# Redesigning a minibinder for a bacterial esterase

The target is a bacterial esterase.

Target sequence: MRNKIELEQAAKQVAEQNSAPPFLHELGPEKGRETVDKVQSEPVHKEPVDIQDLTIQGGPKDEVSIRILKPKNAPEQLPVILYIHGAGWVFGNSHTHDRLIRELAVGSQSAVLFVNYTRSPEVKYPFALEEIYAVLEWISSSGRPHGLDANRLTVAGDSVGGNMAAAITLAAKARSGPAIHKQLLFYPVTDASFETESYQQFAEGYFLRRDAMQWFWEQYTADPRQCEEVTASPLRATIEQLSGLPPALIITGEADVLRDEGEAYANKLREAGVHVTAVRFQGIIHDFVMLHALADTAACRGALLLANAWLRE

Starting binder: SEEDRKKFRKLVRKLMYAVYVEKDKEAIEKALEEIEEFMAKRDPEDFKEFFRIVKIIIRAYRARQ

Backbone model:
Amino acid sequence: MRNKIELEQAAKQVAEQNSAPPFLHELGPEKGRETVDKVQSEPVHKEPVDIQDLTIQGGPKDEVSIRILKPKNAPEQLPVILYIHGAGWVFGNSHTHDRLIRELAVGSQSAVLFVNYTRSPEVKYPFALEEIYAVLEWISSSGRPHGLDANRLTVAGDSVGGNMAAAITLAAKARSGPAIHKQLLFYPVTDASFETESYQQFAEGYFLRRDAMQWFWEQYTADPRQCEEVTASPLRATIEQLSGLPPALIITGEADVLRDEGEAYANKLREAGVHVTAVRFQGIIHDFVMLHALADTAACRGALLLANAWLRE
Amino acid sequence: SEEDRKKFRKLVRKLMYAVYVEKDKEAIEKALEEIEEFMAKRDPEDFKEFFRIVKIIIRAYRARQ
């Protein structure tokens, strides 16, 4: 590397602790999932919420499992955050993201609807997207009895969840589907190119590796040509396809292979006439709003303060 | 029609399940036959986005053969 980036101390520790093989993706899906679940079992402050688990009808396998989080003593009707989790399409679940989604629910005074989409490689692109889309349709048609106000709906996600959130906005436009009023993208995947300056600078030693991203795309896609689809690589959408998409907040971290493609997507949305707020946080690595080890960093605190204020507007 | 688009989406999701989860040749062929029957009296241009999804799924299936 030409120059080392000065990281917040917690981020430096995470990067160092993950700097030697076997790397997470080299463990494979099963052991990798166990590892991420264990890492996210470390004690951390969690906001109190009410939780309801249910199964809706829809999607390619006729049912989708979801979790609804609401602040304690919430009004009968709440704005909705349709939350799509990250961790490479392969890892992650409602446990790994529990602290984050509780903080979003309470801080934004919204119902967070977490989608337990079928992970890769058990299924491939676009199976999970169709599951998430079925949940979007369900919120519009059936959400009111559950306290979900479909007229105030944000799609949100981190990393590959940000990828799928962006893809859902594109799908909803193309299908003249339910309205989506905002999109919140934490360090999103937007392209399968692997050749940006941030990919080159942060390829190794900064937690999320270039070879890990290549492996994740291989798990998510059944055919390399699928990476060219706009609902796989939103950055490849035309200005016309992006025009009219919901207002966006896009948050990126400085020392992240995905930084440049996330910011490029923000710029392209702006070029298409979408109202965009884009903020890069310095001294921080990938997954910084989700990882328990990074929860007390200045970047995580600032990003979630901003996100919650933006969600309330 | 919007009703026709909803029907087509359900057929495409069924094909997707057959290809990625069931992985059963008979289930895949039946799902494709249903799509062909649905499309027999319809213009593919009216279903562009979903017809493209069908092509993606078929490419994935062929890549595994």

Every structure and outcome here comes from computational prediction, not from an experiment.

## 1. Ile28Thr/Phe50Tyr

Problem: The binder's Ile28, in helix 2, has no steady contact with the target, while Phe50, in helix 3, rests against the target's Arg175. What does Ile28Thr/Phe50Tyr do?

Solution: It comes out ahead in the prediction and becomes the incumbent, the design that further swaps build on. Tyr50 packs against and hydrogen-bonds to the target's Glu130 and Arg175, while Thr28 stays uninvolved. The tyrosine hydroxyl is the likelier cause, though neither swap is tested alone.

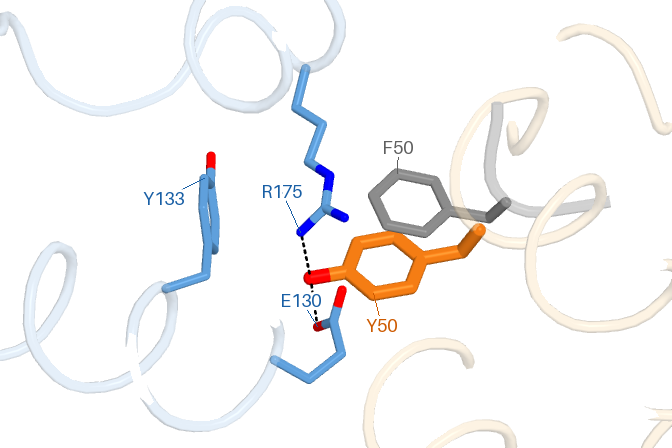
Phe50Tyr, with the old side chain in gray, the new one in orange, and the target's Glu130, Tyr133 and Arg175 in blue. These views use one predicted model apiece and draw its polar contacts as dashes; a bond that most other predictions lack is treated as absent in the text.

## 2. Arg9Lys/Arg52Asn/Arg59Asp/Ala60Leu

Problem: Binder residues Arg9 and Arg52 form salt bridges with the target's Glu137 and Glu229, respectively. Arg59 lies against the target's like-charged Arg225, and Ala60 grazes its Ala222 and Gln226. How does Arg9Lys/Arg52Asn/Arg59Asp/Ala60Leu fare?

Solution: It falls far behind in the prediction, and no reliable bound structure emerges. Losing the charge at position 52 or crowding position 60 could be responsible.

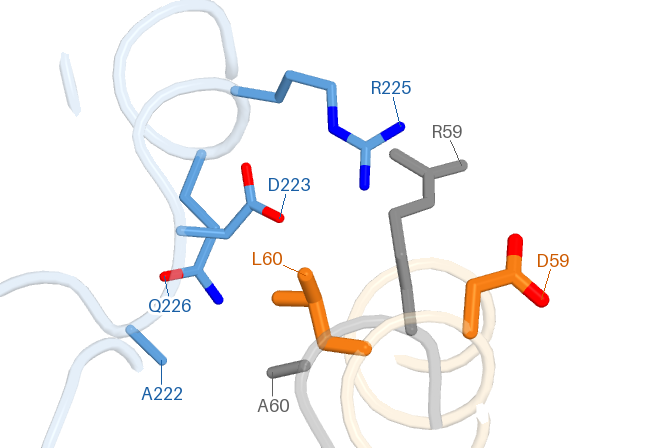
Arg59Asp/Ala60Leu beside the target's Ala222, Asp223, Arg225 and Gln226.

## 3. Tyr20Phe

Problem: Tyr20, in binder helix 1, touches the target's Val123, Lys124 and Phe127 and hydrogen-bonds to the backbone of its Tyr125. What happens when Tyr20Phe removes the hydroxyl?

Solution: The variant is predicted to bind far worse and is dropped. Its placement becomes uncertain, suggesting that the hydrogen bond helps anchor this version of the binder.

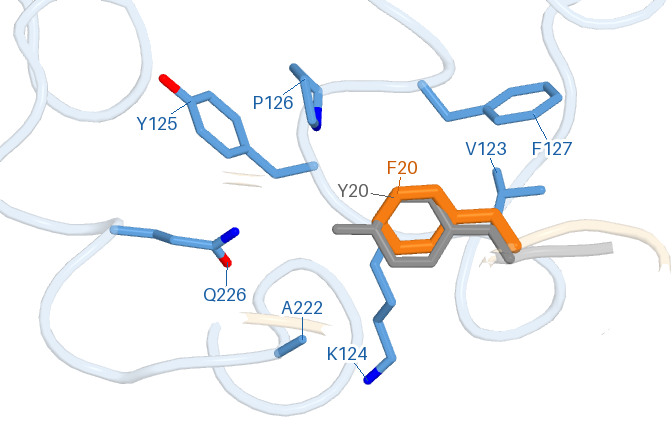
Tyr20Phe with the target's Val123, Lys124, Tyr125 and Phe127.

## 4. Arg13Lys

Problem: The binder's Arg13, in helix 1, lies against the target's Gly59 and Pro60 and forms a salt bridge with its Glu137. How does Arg13Lys compare?

Solution: It is computed to be strongly unfavorable, so the incumbent stays. Lys13 keeps the packing but loses the salt bridge, perhaps because lysine has a shorter reach. The binder's Tyr50 also loses its hydrogen bond to the target's Glu130.

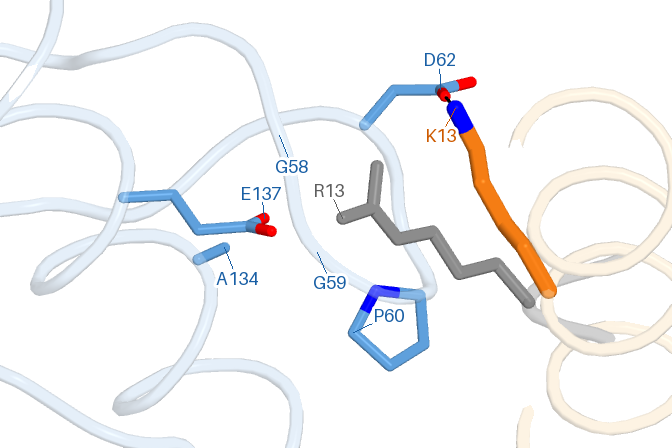
Arg13Lys near the target's Gly59, Pro60 and Glu137.

## 5. Tyr20Phe/Val21Ile/Ile57Val/Arg59Leu

Problem: On the binder, Tyr20 bonds to the target's Tyr125 backbone, Val21 touches its Phe127, Ile57 brushes its Pro126, and Arg59 meets its Arg225. What comes of Tyr20Phe/Val21Ile/Ile57Val/Arg59Leu?

Solution: This variant is predicted to bind better and takes over as incumbent. Phe20 keeps the ring's packing, Ile21 additionally reaches the target's Lys61, and Leu59 lies against its Asp223 and Arg225. The binder's Ile56 gains contact with the target's Pro126 and a backbone hydrogen bond to its Gln226. Meanwhile, binder residues Arg13 and Tyr50 lose their salt bridge and hydrogen bonds, respectively.

Less charge repulsion and more packing may explain why Tyr20Phe is now tolerated, but no single swap can take the credit.

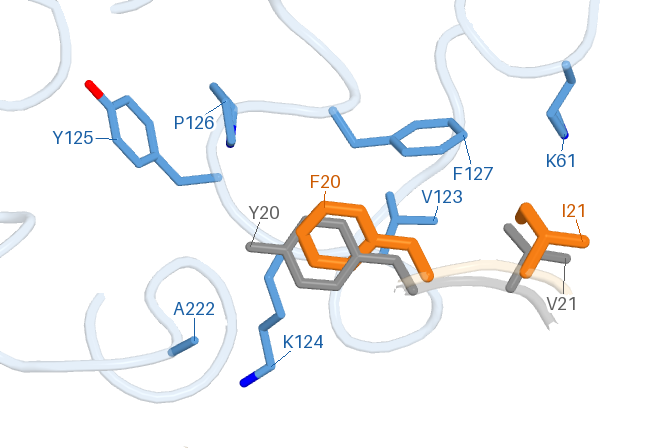
Tyr20Phe/Val21Ile with the target's Lys61, Val123, Lys124 and Phe127.

## 6. Arg9His/Ile56Leu/Leu59Lys/Ala63Gly

Problem: The binder's Arg9 pairs with the target's Glu137, and Ile56 sits on the target's Tyr125, Pro126 and Glu229. Further along helix 3, Leu59 touches the target's Asp223 and Arg225, and Ala63 skims its Ala222 and Asp223. Where does Arg9His/Ile56Leu/Leu59Lys/Ala63Gly land?

Solution: It lands far behind in the prediction, without a dependable binding position. Plausible causes include a weakened salt bridge, renewed positive charge near the target's Arg225, and a helix loosened by glycine.

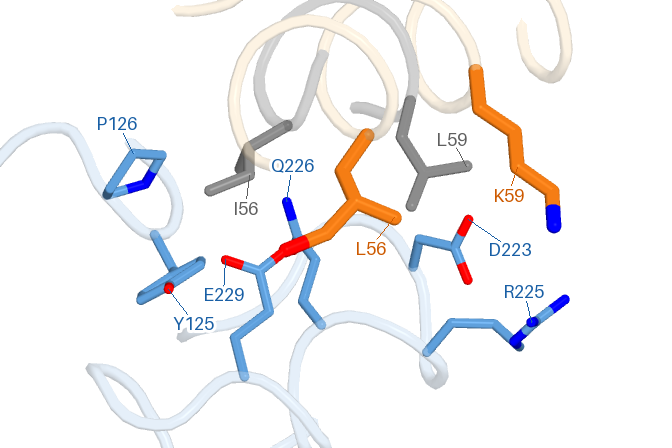
Ile56Leu/Leu59Lys with the target's Tyr125, Pro126, Asp223, Arg225 and Glu229.

## 7. Leu59Met

Problem: The binder's Leu59 rests on the target's Asp223 and Arg225. Does the more flexible side chain of Leu59Met make a difference?

Solution: The two are about level in the prediction, and leucine stays. Met59 touches the target's Asp223 and Gln226, and binder Tyr50 regains its hydrogen bond to the target's Arg175. Either nonpolar side chain seems to suit this position.

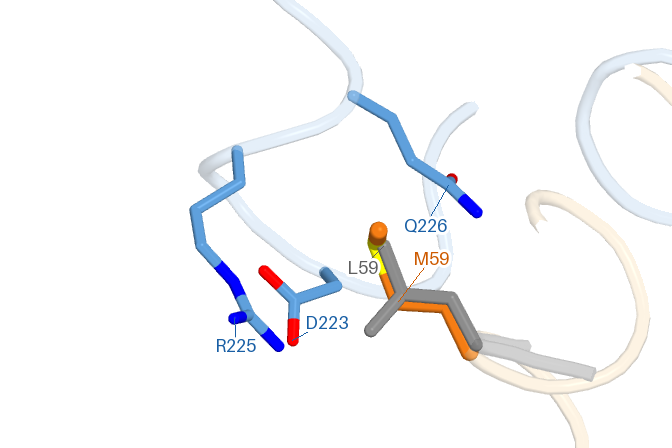
Leu59Met beside the target's Asp223, Arg225 and Gln226.

## 8. Arg13Ser

Problem: The binder's Arg13 now just lies against the target's Gly59 and Pro60. What does shortening it with Arg13Ser do?

Solution: The swap is computed to be unfavorable and is not kept. Ser13 reaches only Pro60, suggesting that covering this target loop takes a longer side chain.

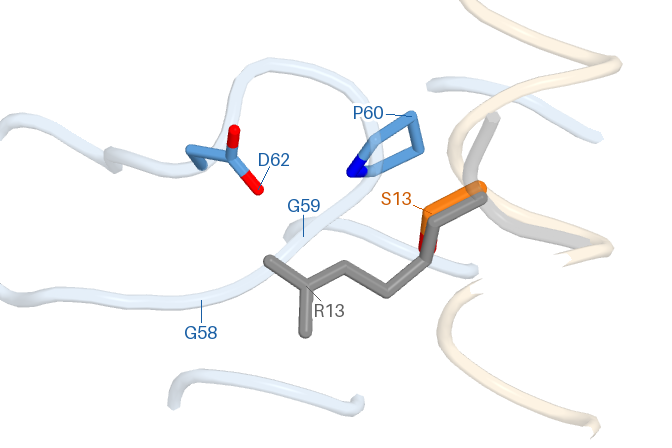
Arg13Ser near the target's Gly59 and Pro60.

## 9. Arg13Lys

Problem: With the binder's Arg13 still on the target's Gly59 and Pro60, how does Arg13Lys fare in the current incumbent?

Solution: It comes out ahead in the prediction and is carried forward. Lys13 keeps both loop contacts, and binder Tyr50 recovers its hydrogen bond to the target's Arg175. Unlike in variant 4, arginine has no salt bridge left to lose, which may be why the same swap gives the opposite result.

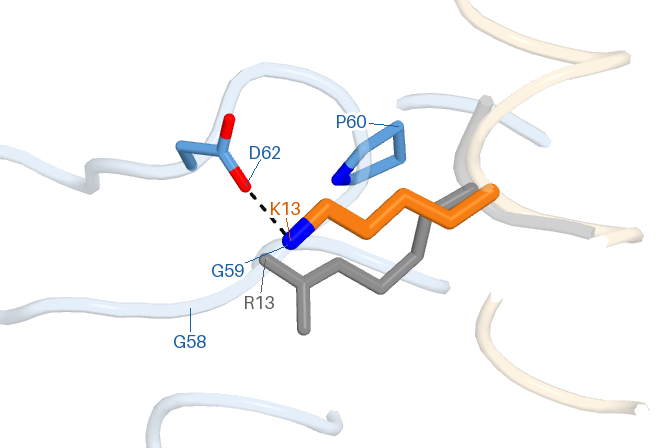
Arg13Lys with the target's Gly58, Gly59, Pro60 and Asp62.

## 10. Ala60Met

Problem: Ala60, late in binder helix 3, only grazes the target's Ala222 and Gln226. What is the effect of Ala60Met?

Solution: Predicted binding is far worse, and the swap is discarded. The binder cannot be placed with confidence, possibly because methionine is too large for the space.

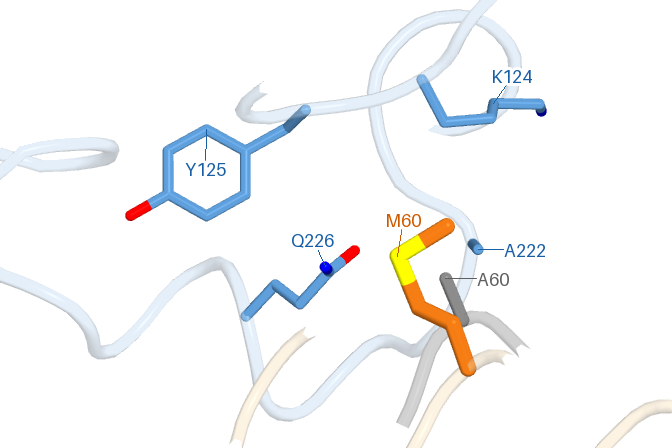
Ala60Met with the target's Lys124, Tyr125, Ala222 and Gln226.

## 11. Ala60Ser

Problem: Ala60Ser adds a hydroxyl to the same binder alanine, next to the target's Ala222 and Gln226. How does it do?

Solution: It is computed to be favorable, giving a new incumbent. Ser60 hydrogen-bonds to the target's Gln226, and probably helps by offering a polar partner with little added bulk.

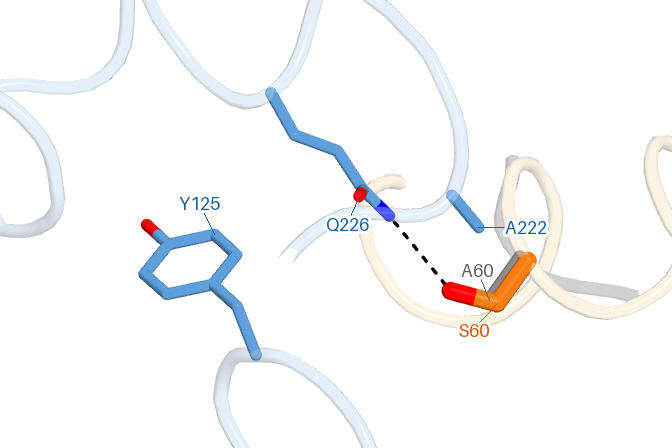
Ala60Ser beside the target's Tyr125, Ala222 and Gln226.

## 12. Arg9Ile/Tyr17Ala/Lys23Ile/Tyr50Glu

Problem: On the binder, Arg9 pairs with the target's Glu137, Tyr17 leans on its Lys61, loop residue Lys23 brushes its Glu122, and Tyr50 bonds to its Arg175. What follows from Arg9Ile/Tyr17Ala/Lys23Ile/Tyr50Glu?

Solution: The variant comes out far behind the incumbent in the prediction, with no trustworthy structure of the complex. Removing a salt bridge and aromatic packing together probably costs too much.

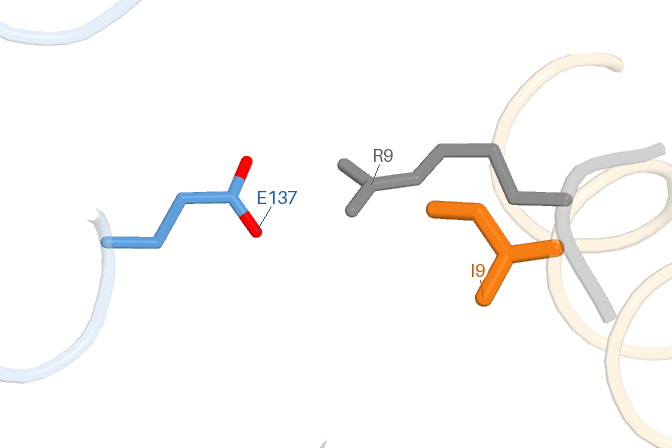
Arg9Ile, overlaid on the incumbent's pose, with the target's Glu137.

## 13. Lys23Ala/Ile53Val/Leu59Arg/Ser60Thr

Problem: The binder's Lys23 skims the target's Glu122, Ile53 touches its Glu130, Leu59 meets its Asp223 and Arg225, and Ser60 bonds to its Gln226. How does Lys23Ala/Ile53Val/Leu59Arg/Ser60Thr compare?

Solution: It is predicted to bind far worse and is set aside. Val53 and Thr60 keep the old contacts, and Arg59 even gains a salt bridge with the target's Glu229, although binder Tyr50 loses its hydrogen bond. The contacts do not explain so large a drop.

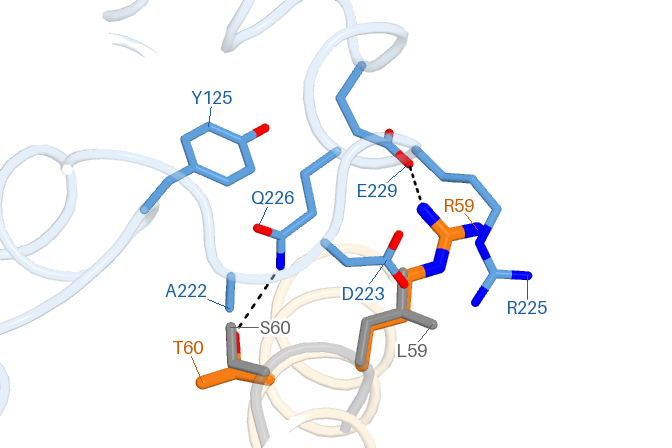
Leu59Arg/Ser60Thr with the target's Ala222, Arg225, Gln226 and Glu229.

## 14. Met16Trp

Problem: Met16, in binder helix 1, nestles among the target's Pro60, Pro126, Phe127 and Glu130. What does Met16Trp do there?

Solution: The swap is computed to be strongly unfavorable, so methionine stays. No convincing bound arrangement appears, suggesting that a large, rigid ring cannot fit where the flexible chain does.

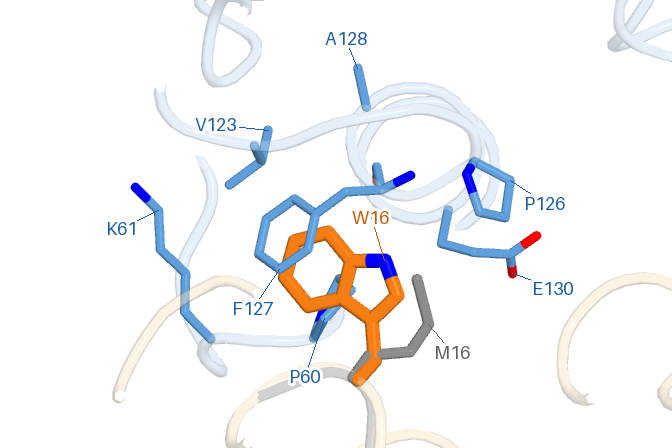
Met16Trp, overlaid on the incumbent's pose, with the target's Pro60, Pro126, Phe127 and Glu130.

## 15. Arg9Asn/Val57Arg

Problem: The binder's Arg9 forms a salt bridge with the target's Glu137, while Val57 lightly touches the target's Pro126. What happens with Arg9Asn/Val57Arg?

Solution: It trails the incumbent by a wide margin in the prediction, and its position on the target is unresolved. Either the lost charge pair or a bulky, charged residue beside the target's Pro126 could be to blame.

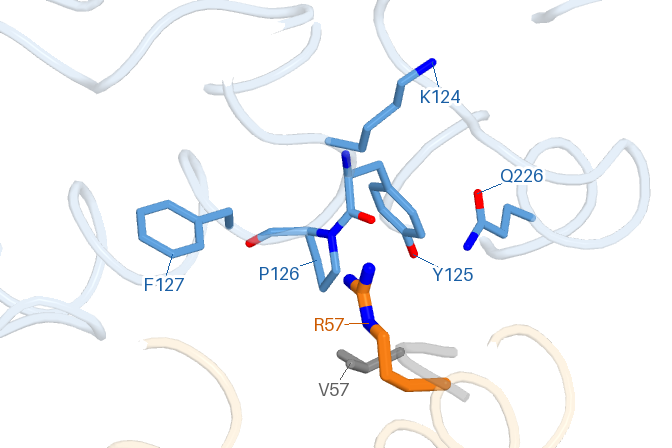
Val57Arg, overlaid on the incumbent's pose, with the target's Tyr125, Pro126 and Phe127.

## 16. Phe20Tyr/Tyr50Phe/Leu59Tyr/Ser60Ala

Problem: The binder's Phe20 sits on the target's Val123, Lys124 and Phe127, and Leu59 on its Asp223 and Arg225. Tyr50 and Ser60 hydrogen-bond to the target's Arg175 and Gln226, respectively. How does Phe20Tyr/Tyr50Phe/Leu59Tyr/Ser60Ala fare?

Solution: It is predicted to bind far worse, and the incumbent stands. Tyr20 bonds to the target's Tyr125 backbone again, and Tyr59 keeps leucine's partners. However, the hydrogen bonds from binder positions 50 and 60 and from the Ile56 backbone disappear, which probably outweighs that gain.

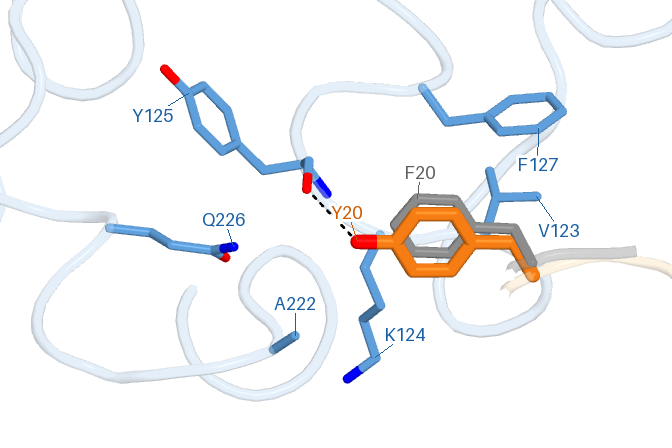
Phe20Tyr with the target's Val123, Lys124, Tyr125 and Phe127.

## 17. Ser60Pro

Problem: The binder's Ser60 hydrogen-bonds to the target's Gln226. What does Ser60Pro change?

Solution: It comes out behind in the prediction and is not adopted. Pro60 on the binder touches the target's Ala222 and Asp223 but lacks the hydrogen bond, and binder Ile53 and Ala63 lose packing. Proline may also distort helix 3.

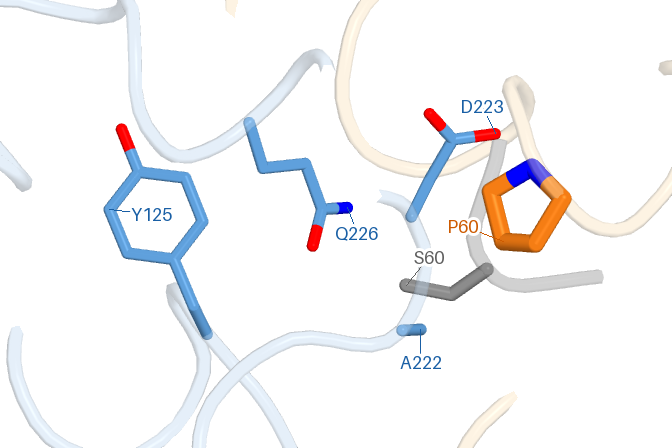
Ser60Pro beside the target's Ala222, Asp223 and Gln226.

## What this target wants from a binder

The best design is variant 11, which is predicted to bind far better than the starting binder and has a confidently modelled interface. It carries Arg13Lys/Tyr20Phe/Val21Ile/Ile28Thr/Phe50Tyr/Ile57Val/Arg59Leu/Ala60Ser.

Final binder: SEEDRKKFRKLVKKLMYAVFIEKDKEATEKALEEIEEFMAKRDPEDFKEYFRIVKIVILSYRARQ

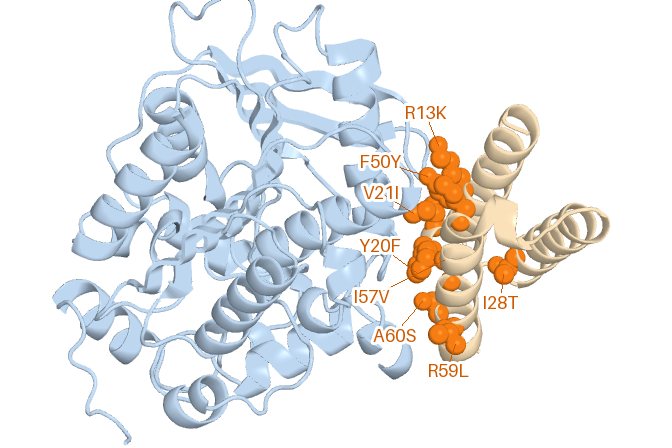
The final complex, with the target in pale blue, the binder in pale orange, and side chains that differ from the start as orange spheres.

On binder helix 1, the predictions favor close packing against the target's Gly59 to Lys61 loop and its Val123 to Phe127 stretch. That comes from a long side chain at position 13, flexible Met16, aromatic rings at 17 and 20, and nonpolar Ile21. Lys13 and Phe20 depend on context, since each is computed to be strongly unfavorable in an earlier incumbent.

On helix 3, the predictions favor hydroxyls at positions 50 and 60, with tyrosine facing the target's Arg175 and serine facing its Gln226. Binder Ile56 packs between them, and position 59 accepts leucine or methionine. Binder Arg9 and Arg52 retain salt bridges to the target's Glu137 and Glu229. Every variant replacing either falls far behind in the prediction, though always alongside other swaps.

The predictions argue against tryptophan at binder position 16, serine at 13, and bulky residues or proline at 60.